Side-chain requirements for a minibinder against a bacterial thioesterase

A protein surface that mixes β-strands, aromatic rings and charged loops poses a difficult chemical problem: a binder must cover the nonpolar groups while compensating the polar ones for the water they lose. The site studied here, on 4-hydroxybenzoyl-CoA thioesterase from a Rhodospirillaceae bacterium, was such a surface. All structures and changes in binding came from computation, not experiment.

Target sequence: MKKLRTEKIVYLGECDSQGIVNYPNYFTWFDRNCQKLFSSVGLPLHKMFKEYDIDGVPIVEATSKFKAPARSDDVVKIETWVNQWNGKIFIVEHRLIKDGDVVIEGREVRAWVVRDLSRPSGIRAAQVPEEVIARFTD

Starting minibinder, 67 residues: GKFYVKILAEFEGKDEYYLLRAKNDDDDDDGYEVEKLTEKEFKKIKEEFEEKKKKMDIDEYLDFISQ

The predicted pose of the binder on its target:
């Protein structure tokens, strides 16, 4: 499976008064890394949305396991990959690595959604195309 | 997109619980509203969401979480 590794320098503006990363920022970092993963396989999201005529790949569920915080001025690595494809949904996993240790694990469930104005949300889930899935295999 | 994000997080040894909500605003709102939860609130919301996931197909669930 295709894994993306990026580096993130932790800035003071992302931290509380004690220099510890505000916890919601980890989810923003993971979401951004998912976008970079898709770009790395030739599917930058805005182009993919137009090409496949979809509204997006929203997160519908996210969990994290926190072992230790990142702090201001840390340089951390974030590994991101699609762990499972399951029809209309897929599971993205993340590891945040500080000094060689996995300190935060993230998991998000995303849906492949198309416009459907007959529904209250304005969207419905649709099958992920096989050629999209194939881009993430080694 | 739509308002459809549920993000639950636990910090090991710290009992930190959050609900993140994406605002559906066509102008340019792509941030999250962050609500810190008590443990009791978190468990109640988690139980409700798990129950809905068992009863609903994915489209019904998308409708539910977009409220």
């Amino acid at each position: 499976m295709k894994k993306l590794r990026t580096e993130k320098i932790v800035y003071l503006g992302e931290c509380d008064s004690q220099g510890i990363v505000n916890y919601p920022n980890y989810f923003t970092w993971f979401d951004r890394n998912c976008q970079k993963l898709f770009s790395s396989v030739g599917l930058p999201l805005h182009k993919m949305f137009k090409e496949y005529d979809i509204d997006g790949v929203p997160i519908v569920e996210a969990t994290s396991k926190f072992k230790a915080p990142a702090r201001s001025d840390d340089v951390v690595k974030i590994e991101t990959w699609v762990n499972q494809w399951n029809g209309k949904i897929f599971i993205v996993e993340h590891r945040l690595i500080k000094d060689g240790d996995v300190v935060i694990e993230g998991r998000e469930v995303r849906a492949w959604v198309v416009r459907d104005l007959s529904r209250p949300s304005g969207i419905r889930a649709a099958q992920v195309p096989e050629e999209v899935i194939a881009r993430f295999t080694d | 997109g739509k308002f459809y994000v549920k993000i639950l997080a636990e910090f090991e040894g710290k009992d930190e619980y959050y609900l993140l909500r994406a605002k559906n605003d066509d102008d340019d709102d792509d941030g999250y509203e962050v609500e810190k939860l008590t443990e009791k609130e978190f468990k109640k919301i988690k139980e409700e969401f798990e129950e809905k996931k068992k009863k609903m197909d994915i489209d019904e669930y998308l409708d539910f979480i977009s409220q």

Each variant added several swaps to the incumbent, the best design up to that point. Swaps always refer to the binder, and residues of the target are identified as such.

1. In E50R+I58M+D59E, the original Glu50 lay near the like-charged target Glu61, and Ile58 rested against target Ile89 and Ala125. Asp59 touched target Arg119 and Arg124 and hydrogen-bonded to the backbone of target Ala125. The variant was far less likely to bind, by the model. It could not be placed reliably on the target, so no contacts were available to explain the loss.

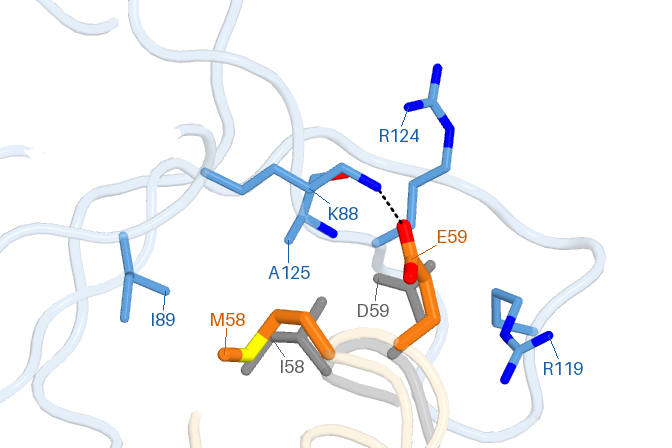
D59E and I58M beside target Ile89, Arg119, Arg124 and Ala125, with old side chains gray, new ones orange and target residues blue. Throughout, dashed lines are the polar contacts of just the one model drawn; some don't hold up in repeat predictions, and the text doesn't count them.

2. K6R+A9V+Y61F altered Ala9, on the binder's first strand against target Phe27, along with Lys6 and Tyr61, which only grazed target Val60. The combination was predicted to be beneficial and became the incumbent. Val9 still met target Phe27, Arg6 and Phe61 contributed little contact, and binder Ile7 left target Ala62. Valine's larger nonpolar surface and preference for strands may have helped, although its effect was not isolated.

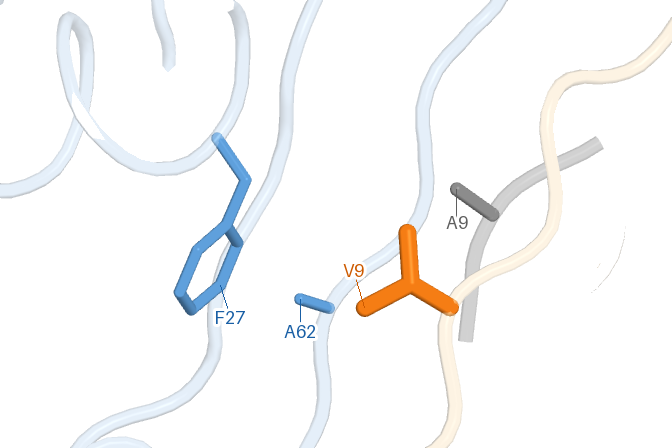
A9V near target Phe27 and Ala62, with the old binder superimposed on the new pose.

3. F11L+E16I+Y18W+D63V replaced Phe11, Glu16 and Tyr18, which clustered around target Tyr23, and Asp63, which formed a salt bridge with target Arg119 and hydrogen bonds with target Ser121. The predicted effect was strongly deleterious, and no dependable complex emerged. Valine could not have supplied aspartate's polar bonds, and the aromatic cluster may also have fitted poorly.

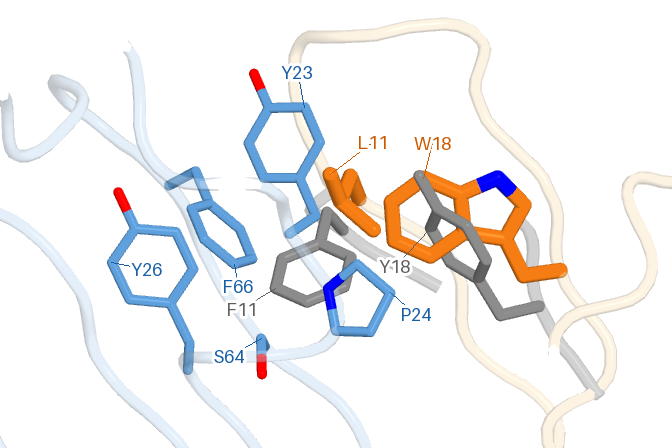
F11L and Y18W with target Tyr23, Pro24, Tyr26 and Phe66.

4. Before Y4F+E12V+K53R, Tyr4 had no lasting contact, Glu12 touched target Lys65 and paired with the backbone of target Ser64 and Phe66, and Lys53 formed a salt bridge with target Glu61. The model made binding much less likely. In a shifted pose, Val12 kept the bond to Phe66 and Arg53 kept the bridge while approaching target Arg107. The contacts did not single out a cause.

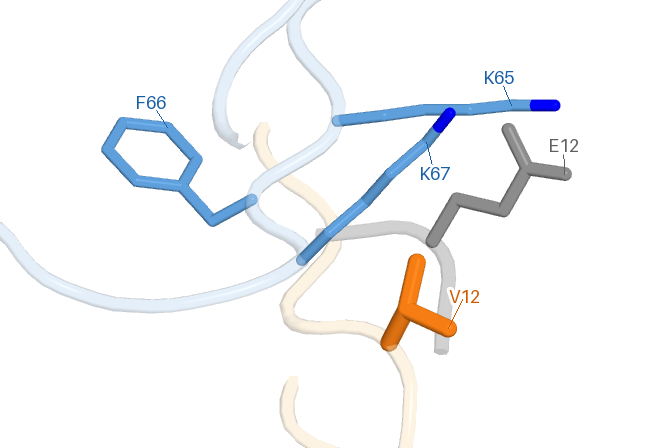
E12V beside target Lys65, Phe66 and Lys67, with the old binder overlaid on the new pose.

5. F61A+I65S shortened two side chains of the second helix, where Phe61 brushed target Val60 and Ile65 sat against it. This pair was predicted to be highly deleterious. Neither replacement held a contact, and the binder shifted, suggesting that nonpolar bulk here covered Val60 or supported the binder's own fold.

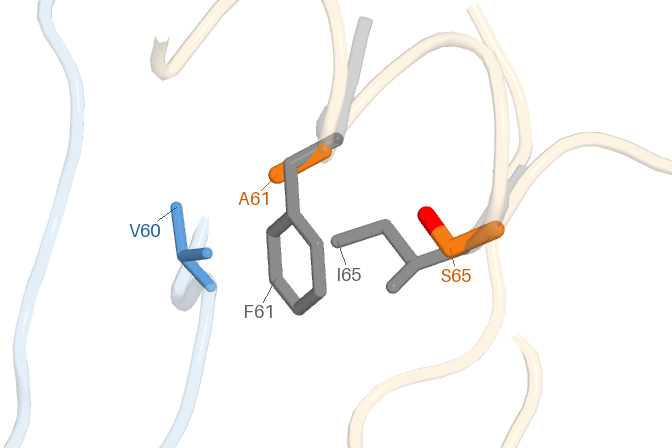
I65S and F61A near target Val60.

6. L8I+I58K changed Leu8, in marginal contact with target Ala62, and Ile58, which leaned on target Ile89 and Ala125. By the model, the result was far less likely to bind. Lys58 retained only Ile89, and binder Glu10 and Glu12 lost their backbone bonds to target Ser64. Both the charge beside a nonpolar patch and the reduced strand pairing were plausible costs.

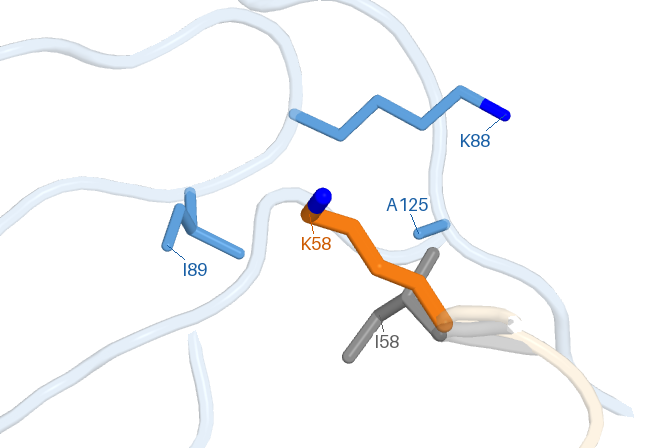
I58K with target Lys88, Ile89 and Ala125.

7. F3Y+L8F+Y18K involved Leu8 again, together with Phe3, which lay against target Asp55, Pro58 and Ile123, and Tyr18, which covered target Tyr23 and Pro24. The swaps were predicted to be deleterious. The pose moved and Phe8 paired with the backbone of target Ala62 and Ser64, but Tyr3 kept only Pro58 and Lys18 only Tyr23. Lost packing may have outweighed the new pairing.

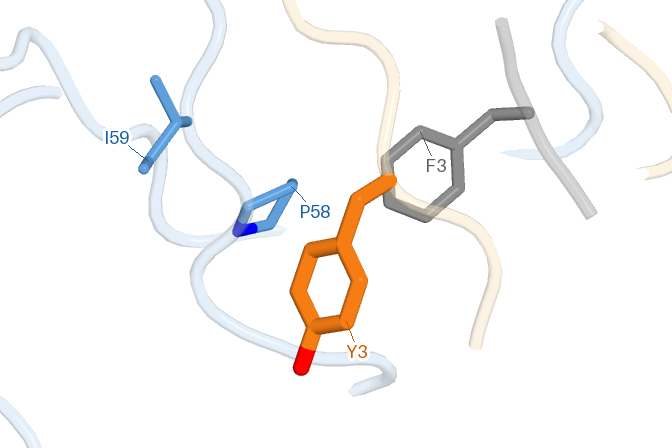
F3Y near target Pro58 and Ile59, with the old binder superimposed on the new pose.

8. G13L+E16Q+Y18R affected loop residue Gly13, which skimmed target Phe66, and Glu16 and Tyr18, both against target Tyr23. Binding became much less likely in the model, which found no trustworthy pose. The loop may have needed glycine's flexibility, or Tyr23 an aromatic neighbour, but neither idea could be checked against contacts.

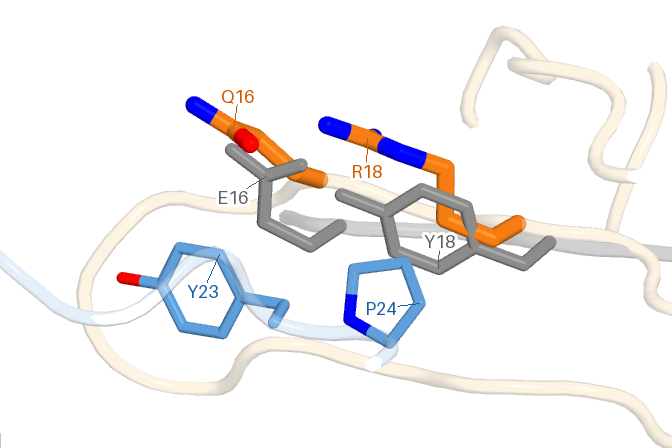
Y18R and E16Q near target Tyr23 and Pro24, with the variant placed on the earlier design's pose.

9. F3Y+V5A+L8F+K53R combined swaps already tried at Phe3, Leu8 and Lys53 (beside target Pro58, Ala62 and Glu61, respectively) with one at Val5, which scarcely reached target Pro58 and Ile59. The variant was more likely to bind, by the model, and became the incumbent. In a shifted pose, Tyr3 hydrogen-bonded to target Asp55, Ala5 nestled against target Ile59 and Val60, and Arg53 reached target Val109. Arg6 and Phe8 paired with the backbone of the target strand. The small alanine may have let the strands settle together, although the earlier variants sharing these swaps differed in other ways too.

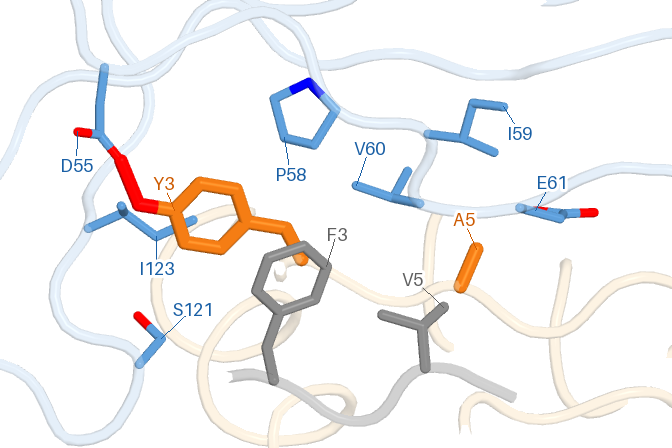
F3Y and V5A with target Asp55, Pro58, Ile59 and Val60, the old binder being overlaid on the new pose.

10. F8I+V9A replaced Phe8, which touched target Thr63 and paired with target Ala62 and Ser64, and Val9, which contacted target Phe27 and Phe66. A strongly deleterious effect was predicted. Ile8 lost the pairing, Ala9 no longer reached Phe66, and binder Glu10 lost its backbone bond to that residue. The original side chains probably helped hold the strand in place.

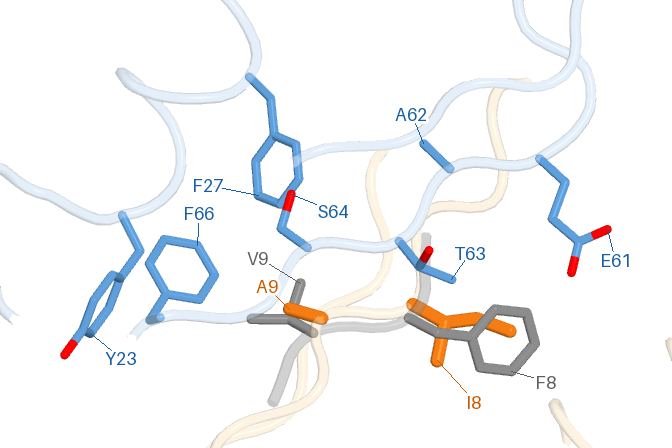
F8I and V9A beside target Phe27, Ala62, Thr63, Ser64 and Phe66.

11. A5S+F8I+E10N+E12G ran along the paired strand. Ala5 touched target Ile59 and Val60, while Phe8, Glu10 and Glu12 bonded to the target backbone between Ala62 and Phe66. The model rated this variant far less likely to bind. Ile8 kept only its bond to target Ser64, Asn10 made slight contact and Gly12 none, consistent with residues of lower strand propensity loosening the sheet.

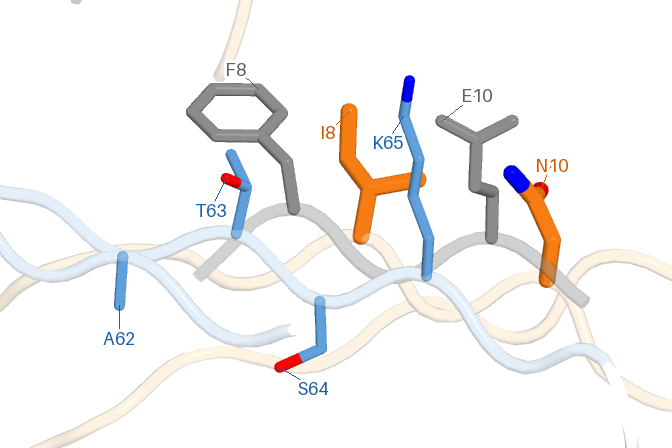
F8I and E10N along target Ala62, Thr63, Ser64 and Lys65.

12. In F11L+E12D+F49W+D63I, the outgoing Phe11 touched target Tyr23 and Phe66, and Phe49 touched target Glu61. Glu12 and Asp63 formed salt bridges with target Lys65 and Arg119, respectively. The set was predicted to be severely deleterious. Leu11 and Trp49 kept their partners, but both bridges vanished and binder Leu62 left target Ile123 and Arg124. Loosening of the second helix was a likely contributor.

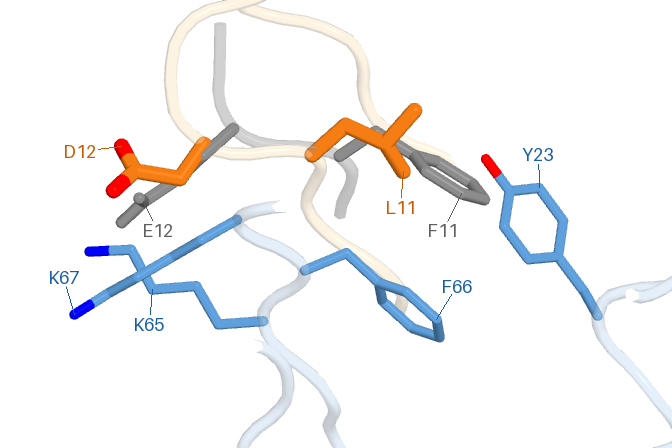
E12D and F11L with target Tyr23, Lys65, Phe66 and Lys67.

13. E10I+Y18V+F61H exchanged Glu10, which paired with the target strand and touched its Lys65, Tyr18, now only grazing target Tyr23, and Phe61, now against target Val60. Modelled binding was much less likely. Ile10 lost Lys65 and binder Arg53 lost target Val109, yet the backbone pairing survived and Val18 and His61 both met their partners. These modest changes did not explain so large a decline.

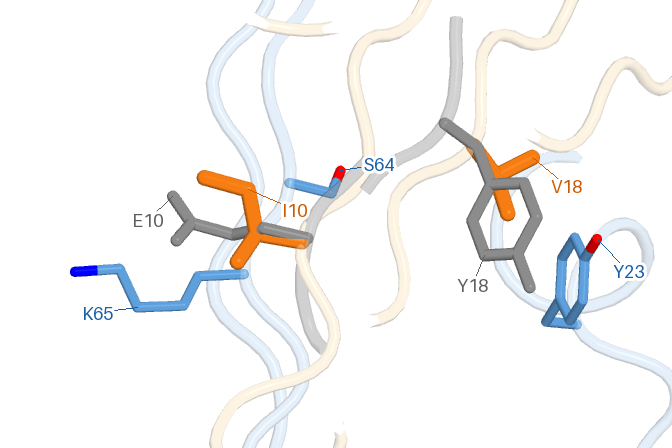
E10I and Y18V near target Tyr23, Ser64 and Lys65.

14. A5K+D63Y enlarged Ala5, next to target Ile59 and Val60, and Asp63, bonded to target Arg119 and Ser121. The prediction was strongly deleterious. Lys5 found no stable partner, while Tyr63 lay against target Pro120 and Ser121 without the former polar bonds. Either a long, charged residue at a snug position or the missing carboxylate could have been responsible.

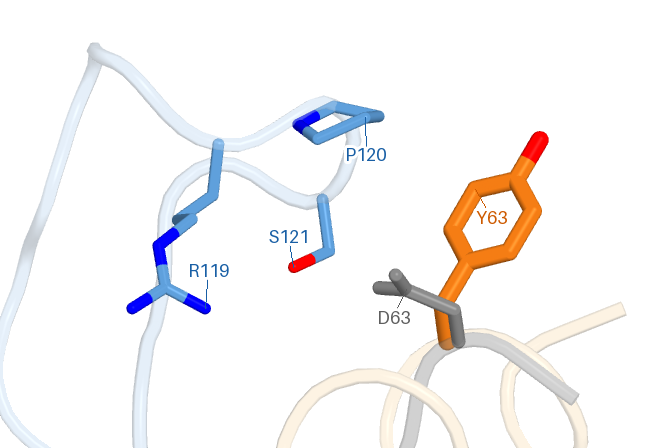
D63Y beside target Arg119, Pro120 and Ser121.

15. V9K+E12R placed positive charges at Val9, which faced target Phe27 and Phe66, and Glu12, which lay along target Lys65 and Lys67. According to the model, the variant was far less likely to bind. Lys9 made only glancing contact, Arg12 hydrogen-bonded to target Tyr23 instead, and binder Phe8 lost its backbone pairing. Cations probably suited neither the aromatic patch nor the neighbouring lysines.

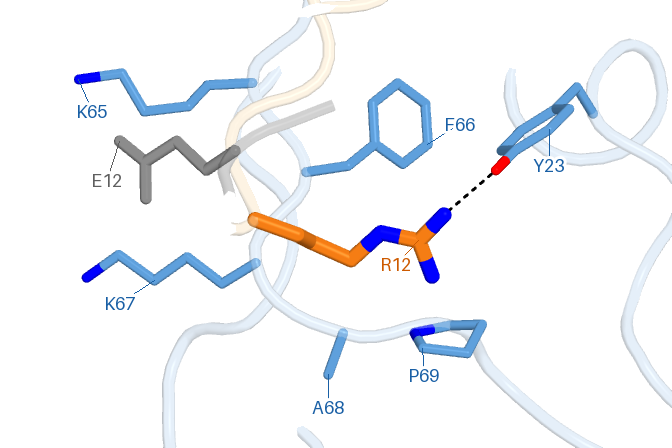
E12R with target Tyr23, Lys65, Phe66 and Lys67.

16. Y3F+E10P+F49Y+E50D changed Tyr3, hydrogen-bonded to target Asp55, Glu10, paired with target Ser64 and Phe66, and Phe49 and Glu50, both near target Glu61. Together the swaps were predicted to be highly deleterious. The binder moved, and none of the new residues held a contact. Proline lacks the amide hydrogen needed for strand pairing, making it the leading suspect, though an unproven one.

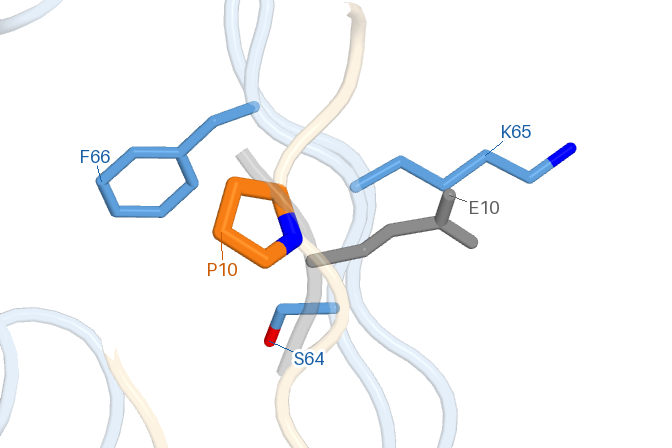
E10P opposite target Ser64, Lys65 and Phe66.

17. F8L+L20V trimmed Phe8, whose ring lay by target Thr63, and Leu20, which reached from the second strand to target Tyr23 and Phe27. This left the design much less likely to bind, by the model. Leu8 preserved the backbone bonds but lost Thr63, and Val20 fell short of the target. Pairing at position 8 was apparently insufficient without the surrounding packing.

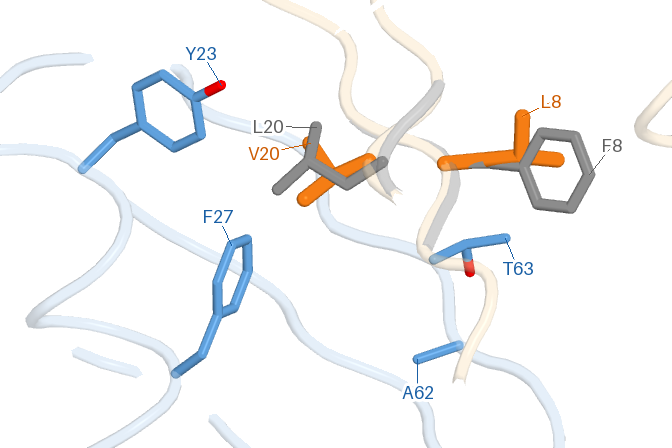
F8L and L20V with target Tyr23, Phe27, Ala62 and Thr63.

18. E12V+L62R replaced Glu12, the salt-bridge partner of target Lys65, and Leu62, which rested on target Ile123 and Arg124. The pair was predicted to be beneficial and was carried forward. Val12 gave up the bridge but still lay along target Lys65 and Lys67 and bonded to the backbone of target Phe66. Arg62 met target Val60, binder Asp57 gained a salt bridge with target Lys88, and binder Tyr32 reached target Phe27 as Val9 left it. These gains may have outweighed the losses, but neither swap could be credited alone.

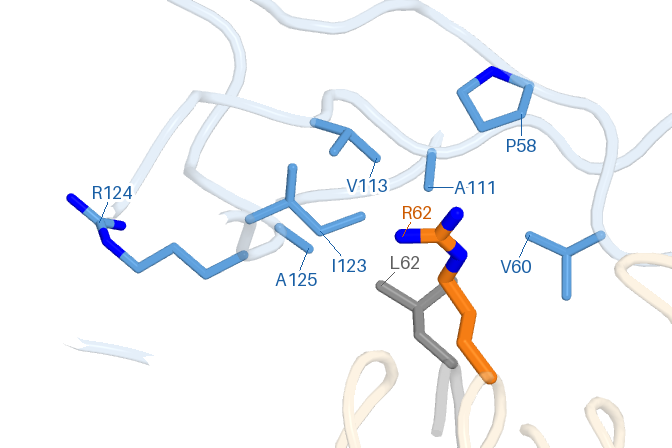
L62R among target Val60, Val113, Ile123 and Arg124.

19. K23R+E33D altered Lys23 and Glu33, on the binder's second and third strands, neither in sustained contact with the target. The predicted effect was essentially neutral, and the incumbent stood. Binder Phe49 contacted target Glu61, but both new residues stayed off the interface, which, with their unchanged charges, probably explained the tolerance.

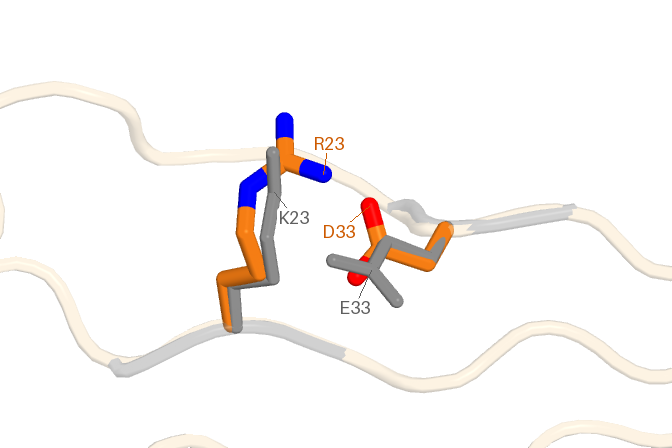
K23R and E33D, with no target residue near enough to be drawn.

The best design overall was variant 18, which accumulated F3Y+V5A+K6R+L8F+A9V+E12V+K53R+Y61F+L62R. By the model, it was far more likely to bind than the starting design, and its interface was confidently predicted.

Final sequence: GKYYARIFVEFVGKDEYYLLRAKNDDDDDDGYEVEKLTEKEFKKIKEEFEEKRKKMDIDEFRDFISQ

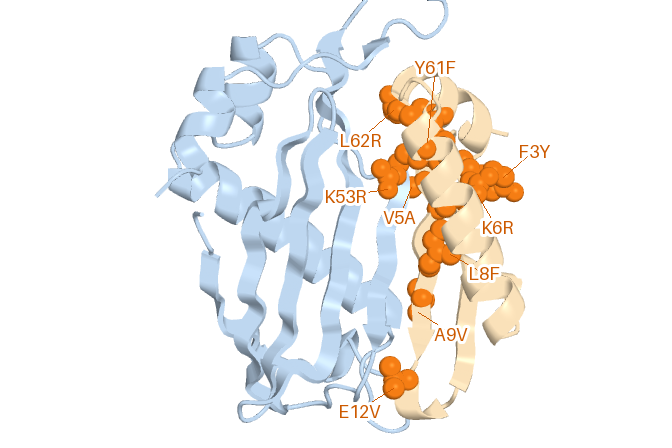
The final complex, with the target pale blue, the binder pale orange and side chains that differ from the start as orange spheres.

The predictions favored a binder that paired a strand with the target, using the backbone of positions 6, 8, 10 and 12 against target Val60, Ala62, Ser64 and Phe66. Because swaps were always grouped, individual side-chain preferences remained inferences. The favored strand had a small residue at 5, phenylalanine at 8 and glutamate at 10, and it accepted valine at 12. Nonpolar and aromatic side chains at 7, 9, 11, 20 and 32 covered target Tyr23, Phe27 and Phe66.

In and between the binder's helices, the predictions favored complementary charges: arginine at 53 for target Glu61, and aspartates at 57, 59 and 63 for target Lys88 and the stretch from Arg119 to Ala125. Isoleucine at 58 covered target Ile89, while arginine at 62 and isoleucine at 65 covered target Val60. The disfavored combinations included proline or glycine at pairing positions, positive charge at 5, 9, 12 or 58, smaller side chains at 8, 11, 20, 61 or 65, and every tested replacement of binder Tyr18 or Asp63.